# Shaping a minibinder against a bacterial DUF3892 protein

The target is a bacterial DUF3892 domain-containing protein, and the sequence used here may be a single domain of it. Its site combines a patch of strands bearing two tryptophans with a neighbouring helix, which carries two aspartates, and the loops beside them.

Target sequence: MADVQVTCINKPHRDSKHESITHLGGTTWRWPRQDVVDSINAKTNTFYTLVDGKRANVGVVDGPNGQYLRTYADGVWNDNLLALPECSA

Starting binder, a helical design of 73 residues: SERDRELFREGMRIIRRAMFQGREAMREALREALRIVKASGNPELFREFVRRVNEMFVSEEYKELLREVLREQ

Folding the sequences together gives this model.
Amino acid sequence: MADVQVTCINKPHRDSKHESITHLGGTTWRWPRQDVVDSINAKTNTFYTLVDGKRANVGVVDGPNGQYLRTYADGVWNDNLLALPECSA
Amino acid sequence: SERDRELFREGMRIIRRAMFQGREAMREALREALRIVKASGNPELFREFVRRVNEMFVSEEYKELLREVLREQ
Repeated sequence: MADVQVTCINKPHRDSKHESITHLGGTTWRWPRQDVVDSINAKTNTFYTLVDGKRANVGVVDGPNGQYLRTYADGVWNDNLLALPECSA
Repeated sequence: SERDRELFREGMRIIRRAMFQGREAMREALREALRIVKASGNPELFREFVRRVNEMFVSEEYKELLREVLREQ
């Protein structure tokens, strides 16, 4: 099981919310959101962000339109995923 | 079919498990996942699986590894 840094996301618009994140990625990888969700739920990998030197873990949230991803640190959800730059296409 | 979707998901689980375990782990995972999906007997499923895996790789190293394993098929 690897603990993987997420360094970029894709979303339709710069104002998009967490529910609209379509992809997450890093230096060697770029996965559709569902593959990251599936990996977390299966306990295959863990994912984290590092924003302003602060680590936050990526977790799965059940929303009205399906599962999506958010980060949390010290038991509190935060918006670190939305702070990441767009993955290169 | 539901069976085809199950085989596809199984293949994807194998790839995801290997993604961060190094090049040789990924080579073995590609061999196994491609074998599973190919056993479906559905060439469209196989092509879609290959396309989907290639898109997951950002690095040319892993894209080339996929091509190498495909040549073994």

Every binding verdict here, like every structure, comes from prediction rather than measurement. Each round makes two substitutions in the best binder so far, called the incumbent, and compares the variant with it.

## The tryptophan patch and its rim

Round 1 makes M19F+Q21E. Binder M19, in helix 1, rests against target W29 and W31, while Q21 in the following loop only grazes target A2. The variant is predicted to bind far more tightly than the starting design and becomes the incumbent. F19 meets the same tryptophans, and E21 brushes target M1 and A2. A rigid aromatic ring plausibly fits the indoles better than a flexible methionine, though this round cannot separate the two substitutions.

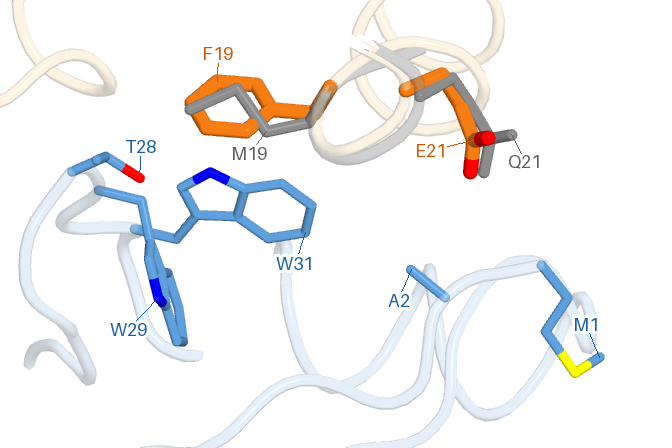
M19F+Q21E beside target M1, A2, T28, W29 and W31, with old side chains gray, new ones orange and target residues blue. Each close-up shows one of several predicted models, with close polar atoms joined by dashes; the text follows the consensus of the predictions, so the two can differ.

For round 2, consider M12E+E21Q. Binder M12 lies at the fringe of target D35, and E21 lightly touches target M1 and A2. Predicted affinity is greatly lowered, so the incumbent stays. Q21 keeps the light contacts, E12 finds no stable partner, and binder M56 and V58 lose their backbone hydrogen bonds to target R30 and T28. Repulsion between E12 and the target's D35 may be shifting the binder.

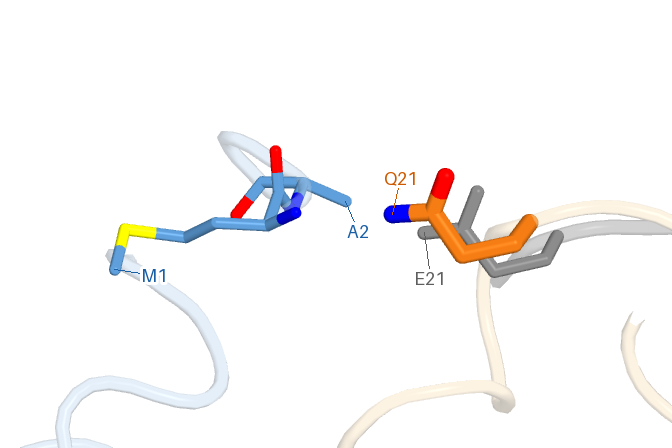
E21Q beside target M1 and A2.

Round 3 tries R16Y+F57M. Binder R16, in helix 1, lies against target W31, forms a salt bridge with D35 and makes a backbone hydrogen bond to N45. Binder F57, in a loop, skims target T28. As a result of the pair, modelled affinity increases, and this variant takes over as incumbent. Y16 keeps the W31 and N45 contacts, trades the salt bridge for a hydrogen bond to D35, and spreads onto target D38, S39 and T44, while M57 stays marginal. Binder R13 settles on target A42 as binder R17 eases off target T44. The tyrosine's broader footprint is the likeliest source of the gain.

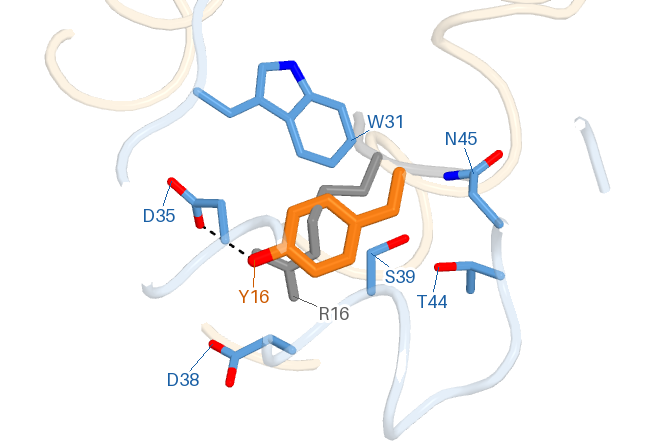
R16Y among target W31, D35, D38, S39, T44 and N45.

Round 4 makes F20K+R52A. Binder F20, just past helix 1, nestles among target A2, V4, W29, W31 and N45, and R52 in helix 3 forms a salt bridge with target D35. Predicted affinity goes down sharply. The variant has no reliable bound pose, so its contacts cannot be read. Placing a charge in a largely hydrophobic patch and removing a salt bridge could each be costly.

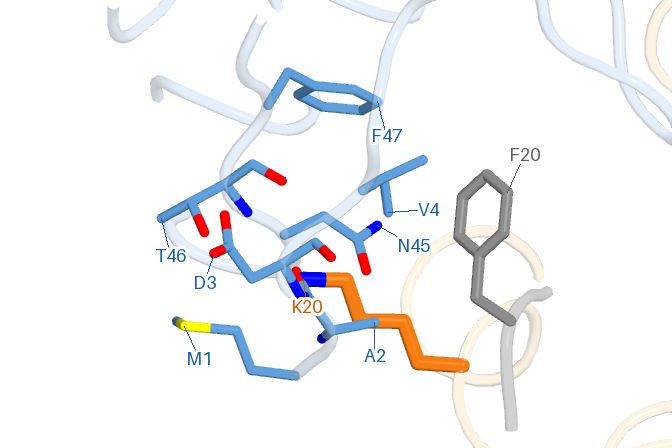
F20K, laid onto the incumbent's pose, near target A2, V4, N45 and F47.

Round 5 brings F19Y+F20Y. Both binder phenylalanines contact target W29 and W31, and F20 also reaches A2, V4 and N45. The variant is expected to bind far less tightly than the incumbent. The tyrosines keep those neighbours, but binder M56 and V58 lose their backbone bonds to the target. The added hydroxyls may be hard to accommodate here, nudging the binder out of alignment.

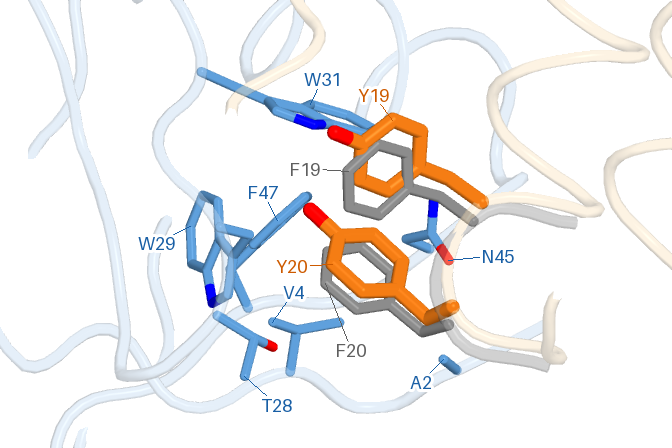
F19Y+F20Y with target A2, V4, T28, W29, W31, N45 and F47.

## The loop along the target's strand

For round 6, consider R17A+V58T. Binder R17 grazes target T44. Binder V58, in the loop after helix 3, lies along target T28, W29 and R30 and bonds backbone to backbone with T28. Predicted affinity is neither clearly raised nor lowered, and the incumbent stays. A17 sits against T44, T58 adds hydrogen bonds to the backbone of target T27, T28 and W29, and binder E21 bonds to the backbone of target A2. New hydrogen bonds may only repay the cost of taking polar groups out of water.

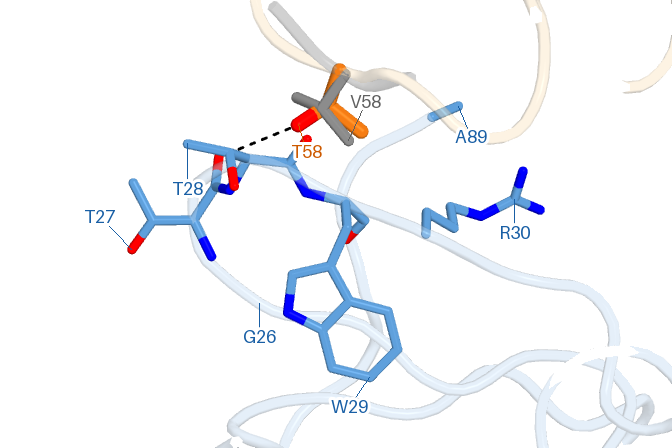
V58T beside target T27, T28, W29 and R30.

Round 7 tests R17A+Y62L. R17 has only its glancing contact with target T44, and Y62, in binder helix 4, has no lasting partner. With these substitutions, computed affinity roughly holds, and neither is kept. A17 again meets T44, L62 brushes target T28, and binder E21 again bonds to target A2. Both substituted positions appear peripheral.

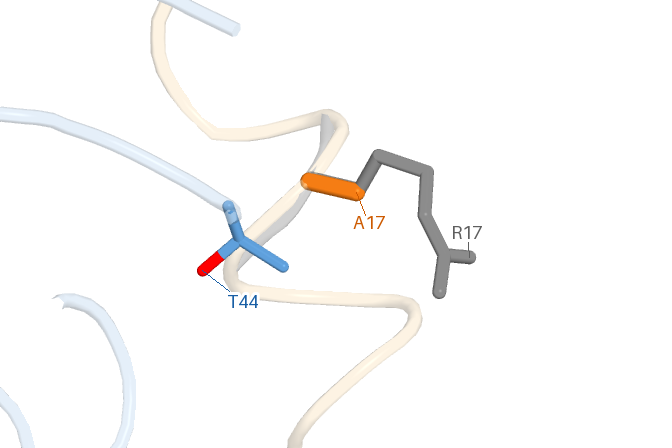
R17A beside target T44.

Round 8 makes V58T+S59A in the binder loop, where V58 runs along target T28 to R30 and S59 just reaches T28. Predicted affinity stays about the same, leaving the incumbent in place. T58 repeats its extra hydrogen bonds, and A59 sits more closely on T28. Threonine has nearly the shape of valine, which may explain why it is tolerated in both pairings.

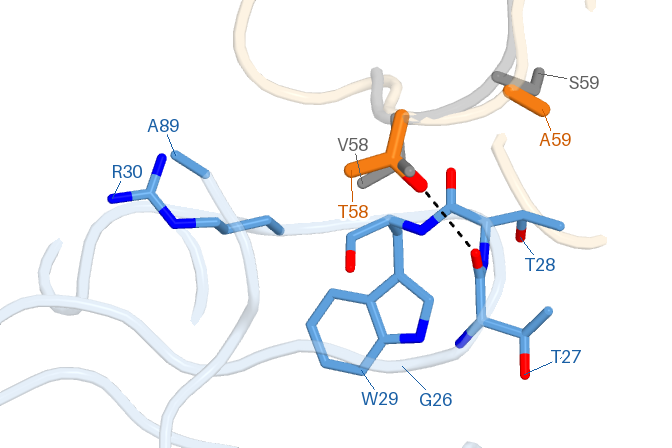
V58T+S59A beside target T27, T28, W29 and R30.

## The acidic helix and the edges of the site

Round 9 tries Y16M+M56I. Binder Y16 spans target W31, the helix and the loop beyond it. Binder M56, at the end of helix 3, leans on target W31 and pairs its backbone with that of R30. The prediction is that this variant should bind far less tightly than the incumbent. M16 gives up target D38, T44 and the hydrogen bond to D35, while I56 keeps W31 but loses the backbone bond. Both may contribute, since methionine covers less surface than tyrosine and a beta-branched isoleucine restricts the backbone.

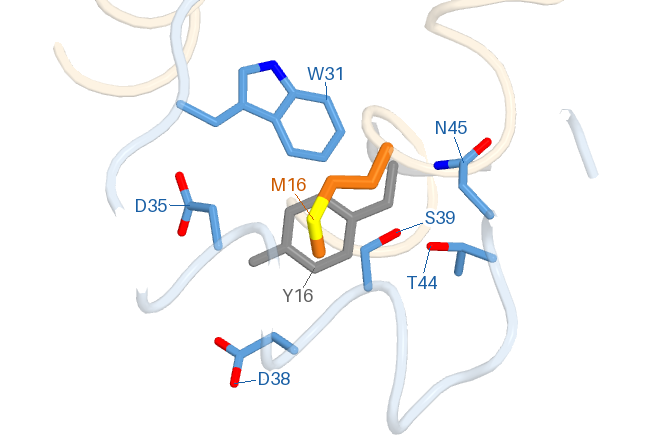
Y16M among target W31, D35, D38, S39, T44 and N45.

For round 10, consider Y16F+F20L. Y16 hydrogen-bonds to target D35, and F20 covers the patch around target V4 and the tryptophans. Relative to the incumbent, expected affinity is greatly lowered. No dependable pose emerges, so contacts cannot explain the loss. The missing hydroxyl at position 16, the missing ring at position 20, or both could be responsible.

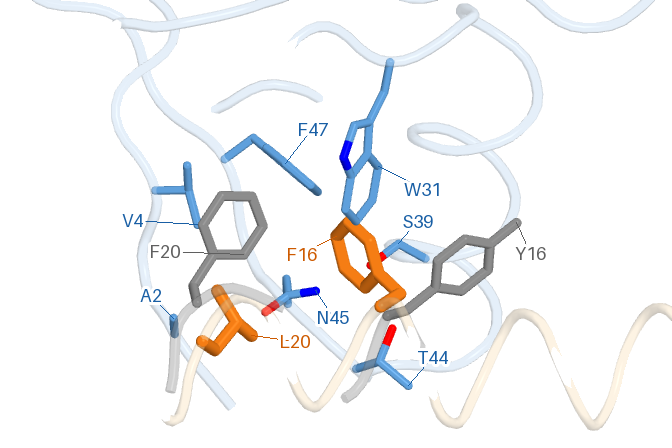
Y16F+F20L, laid onto the incumbent's pose, near target A2, V4, W31, S39, T44, N45 and F47.

Round 11 makes R13E+M56W. Binder R13 rests on target A42, and M56 engages target R30 and W31. As a result of the pair, predicted affinity decreases. Yet E13 still touches A42, and W56 keeps the methionine's contacts while adding packing and a hydrogen bond with target D35. The contacts do not account for the decline. A glutamate near the acidic helix or crowding by tryptophan are both possible causes.

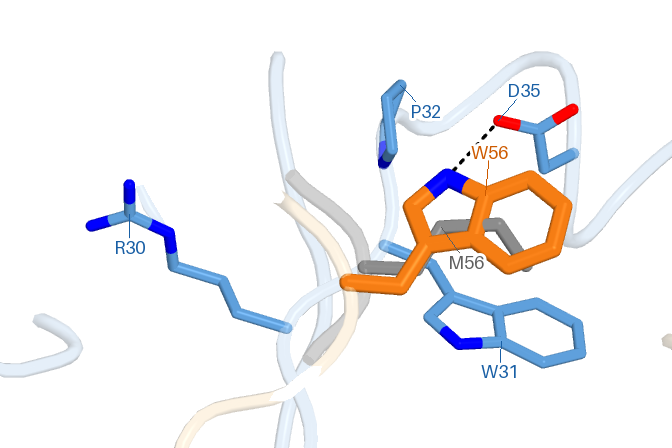
M56W beside target R30, W31, P32 and D35.

Round 12 combines Y16M+V58S, replacing the tyrosine on the target helix and the valine on target T28, W29 and R30. Predicted affinity goes down steeply. M16 again covers less of the site, and S58 exchanges packing on target R30 for a hydrogen bond to its backbone. Thinner packing at two separate parts of the interface probably outweighs the new bond.

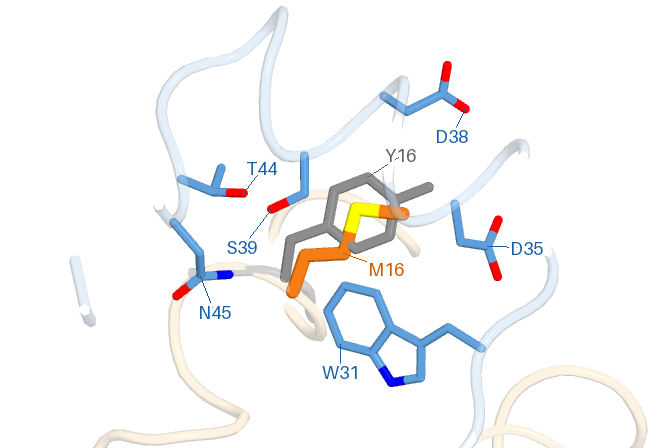
Y16M with target W31, D35, D38, S39, T44 and N45.

Round 13 tests R13G+E55D. R13 contacts target A42, while E55 in binder helix 3 skims target R30. The variant is expected to bind about as well as the incumbent, which is retained. G13 leaves A42 and grazes target T44, binder R17 closes onto T44, and D55 remains marginal. The A42 contact seems dispensable.

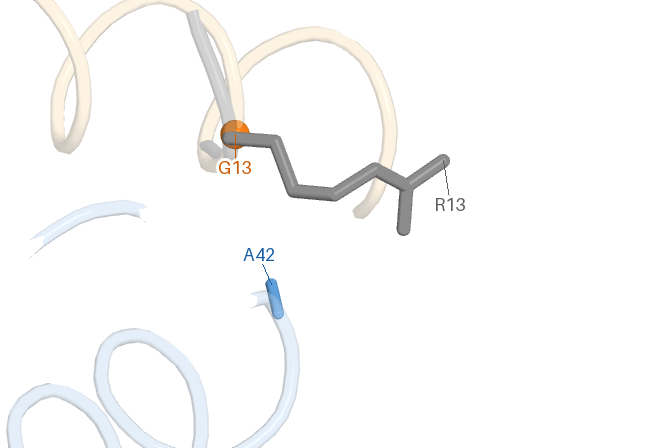
R13G beside target A42.

For round 14, consider E21Q+Y62L. In the incumbent, E21 hydrogen-bonds to the backbone of target M1, and Y62 has no consistent contact. Modelled affinity is essentially unchanged, and the pair is set aside. Q21 merely brushes target M1 and A2, and L62 brushes target T28. Since glutamine is tolerated here, M19F probably drives the gain in round 1 and M12E the loss in round 2, though neither is tested alone.

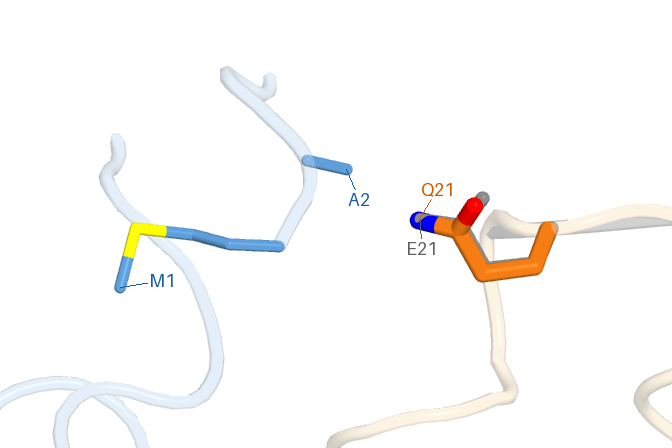
E21Q next to target M1 and A2.

Round 15 makes M56D+V58H at the two binder residues whose backbones pair with target R30 and T28. With this pair, computed affinity decreases greatly. D56 still touches target W31, but it loses the backbone bond and brings its negative charge close to target D35. H58 keeps the valine's contacts and adds a hydrogen bond to the backbone of target S88. Repulsion and lost pairing at position 56 offer the simplest explanation, although the bulkier histidine may share the blame.

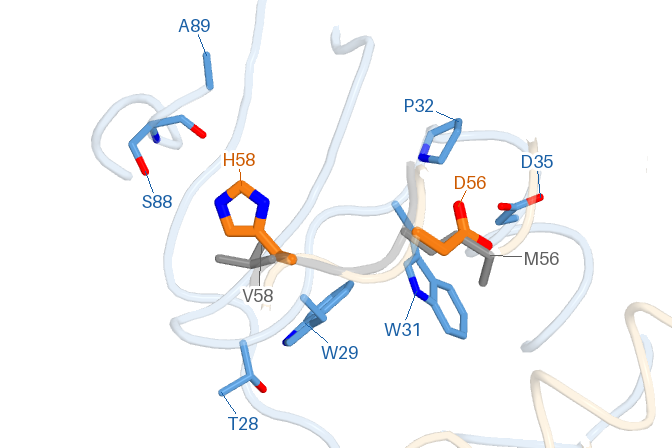
M56D+V58H with target T28, W29, W31, P32, D35, S88 and A89.

Round 16 tries Y16N+R52Y. Both old residues engage target D35, Y16 through a hydrogen bond and R52 through a salt bridge. Predicted affinity goes down. N16 retains only target W31 and the backbone bond to N45, whereas Y52 lies against target P32 and D35 and hydrogen-bonds to the latter. The loss is milder than in the Y16M pairs, so Y52 may partly compensate for the smaller footprint at position 16.

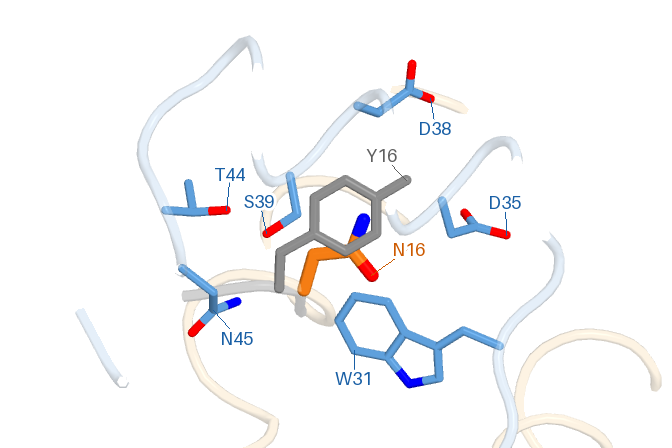
Y16N among target W31, D35, D38, S39, T44 and N45.

## The aromatic centre

Round 17 makes F20V+M57N. Binder F20 contacts target A2, V4, W29, W31 and N45, while M57 hardly reaches target T28. The variant is predicted to bind far less tightly than the incumbent. V20 keeps only A2, N57 makes glancing contacts, and binder M56 and V58 lose their backbone bonds. Binder F19 now reaches target V4, and binder R52 gains a salt bridge with target D38. This suggests that the binder tilts toward the space vacated by the ring and pulls away from the strand.

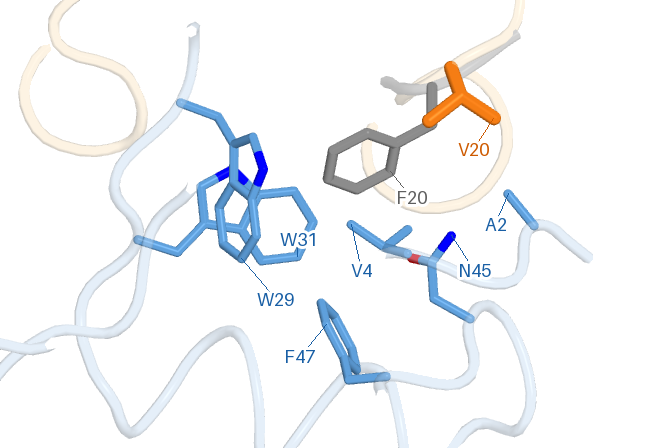
F20V among target A2, V4, W29, W31, N45 and F47.

For round 18, consider Y16M+F19M. Both binder rings touch target W31, with Y16 extending to the target helix and F19 to target W29. Relative to the incumbent, predicted affinity is greatly lowered. The variant cannot be placed on the target with confidence. Two flexible chains presumably fail to supply the shape that the two rings provide.

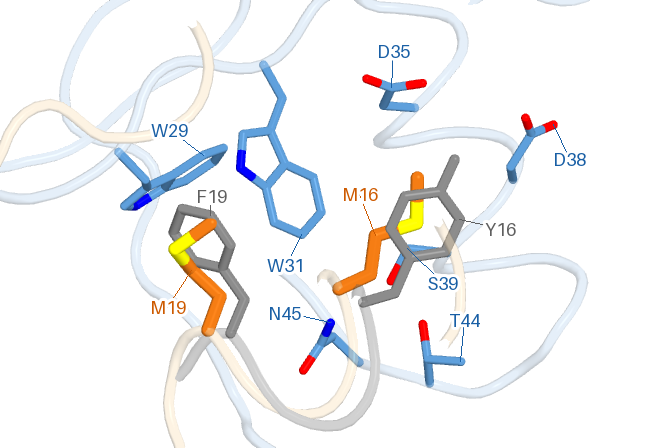
Y16M+F19M with target W29, W31, D35, D38, S39, T44 and N45.

## The whole interface

The best design is the incumbent from round 3. It carries M19F+Q21E+R16Y+F57M and is predicted, with a confidently modelled interface, to bind far more tightly than the starting binder.

Final sequence: SERDRELFREGMRIIYRAFFEGREAMREALREALRIVKASGNPELFREFVRRVNEMMVSEEYKELLREVLREQ

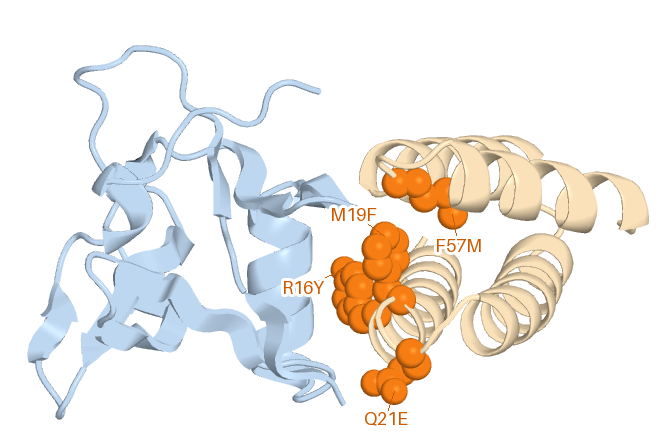
The final complex, with the target pale blue, the binder pale orange and the side chains that differ from the start as orange spheres.

The predictions favor three aromatic binder residues gathered around target W29 and W31. Position 16 suits tyrosine, which covers the target helix and hydrogen-bonds to D35, while positions 19 and 20 suit phenylalanine. Every variant that replaces one of these three fares worse, although the substitutions always come in pairs, so individual contributions remain inferences.

They also favor keeping the backbones of binder positions 56 and 58 paired with target R30 and T28, using methionine at 56 and valine or threonine at 58. Binder R52 supplies a salt bridge to target D35, though its separate worth is untested. Binder positions 13, 17, 21, 55, 59 and 62 each accept at least one substitution with little predicted effect.

The predictions argue against smaller or more polar side chains at binder positions 19 and 20, against shrinking position 16, and against new negative charges facing the target's acidic helix, as at binder positions 12, 13 and 56. Extra hydrogen bonds at the rim bring no clear predicted gain, so the aromatic fit and the backbone pairing come first.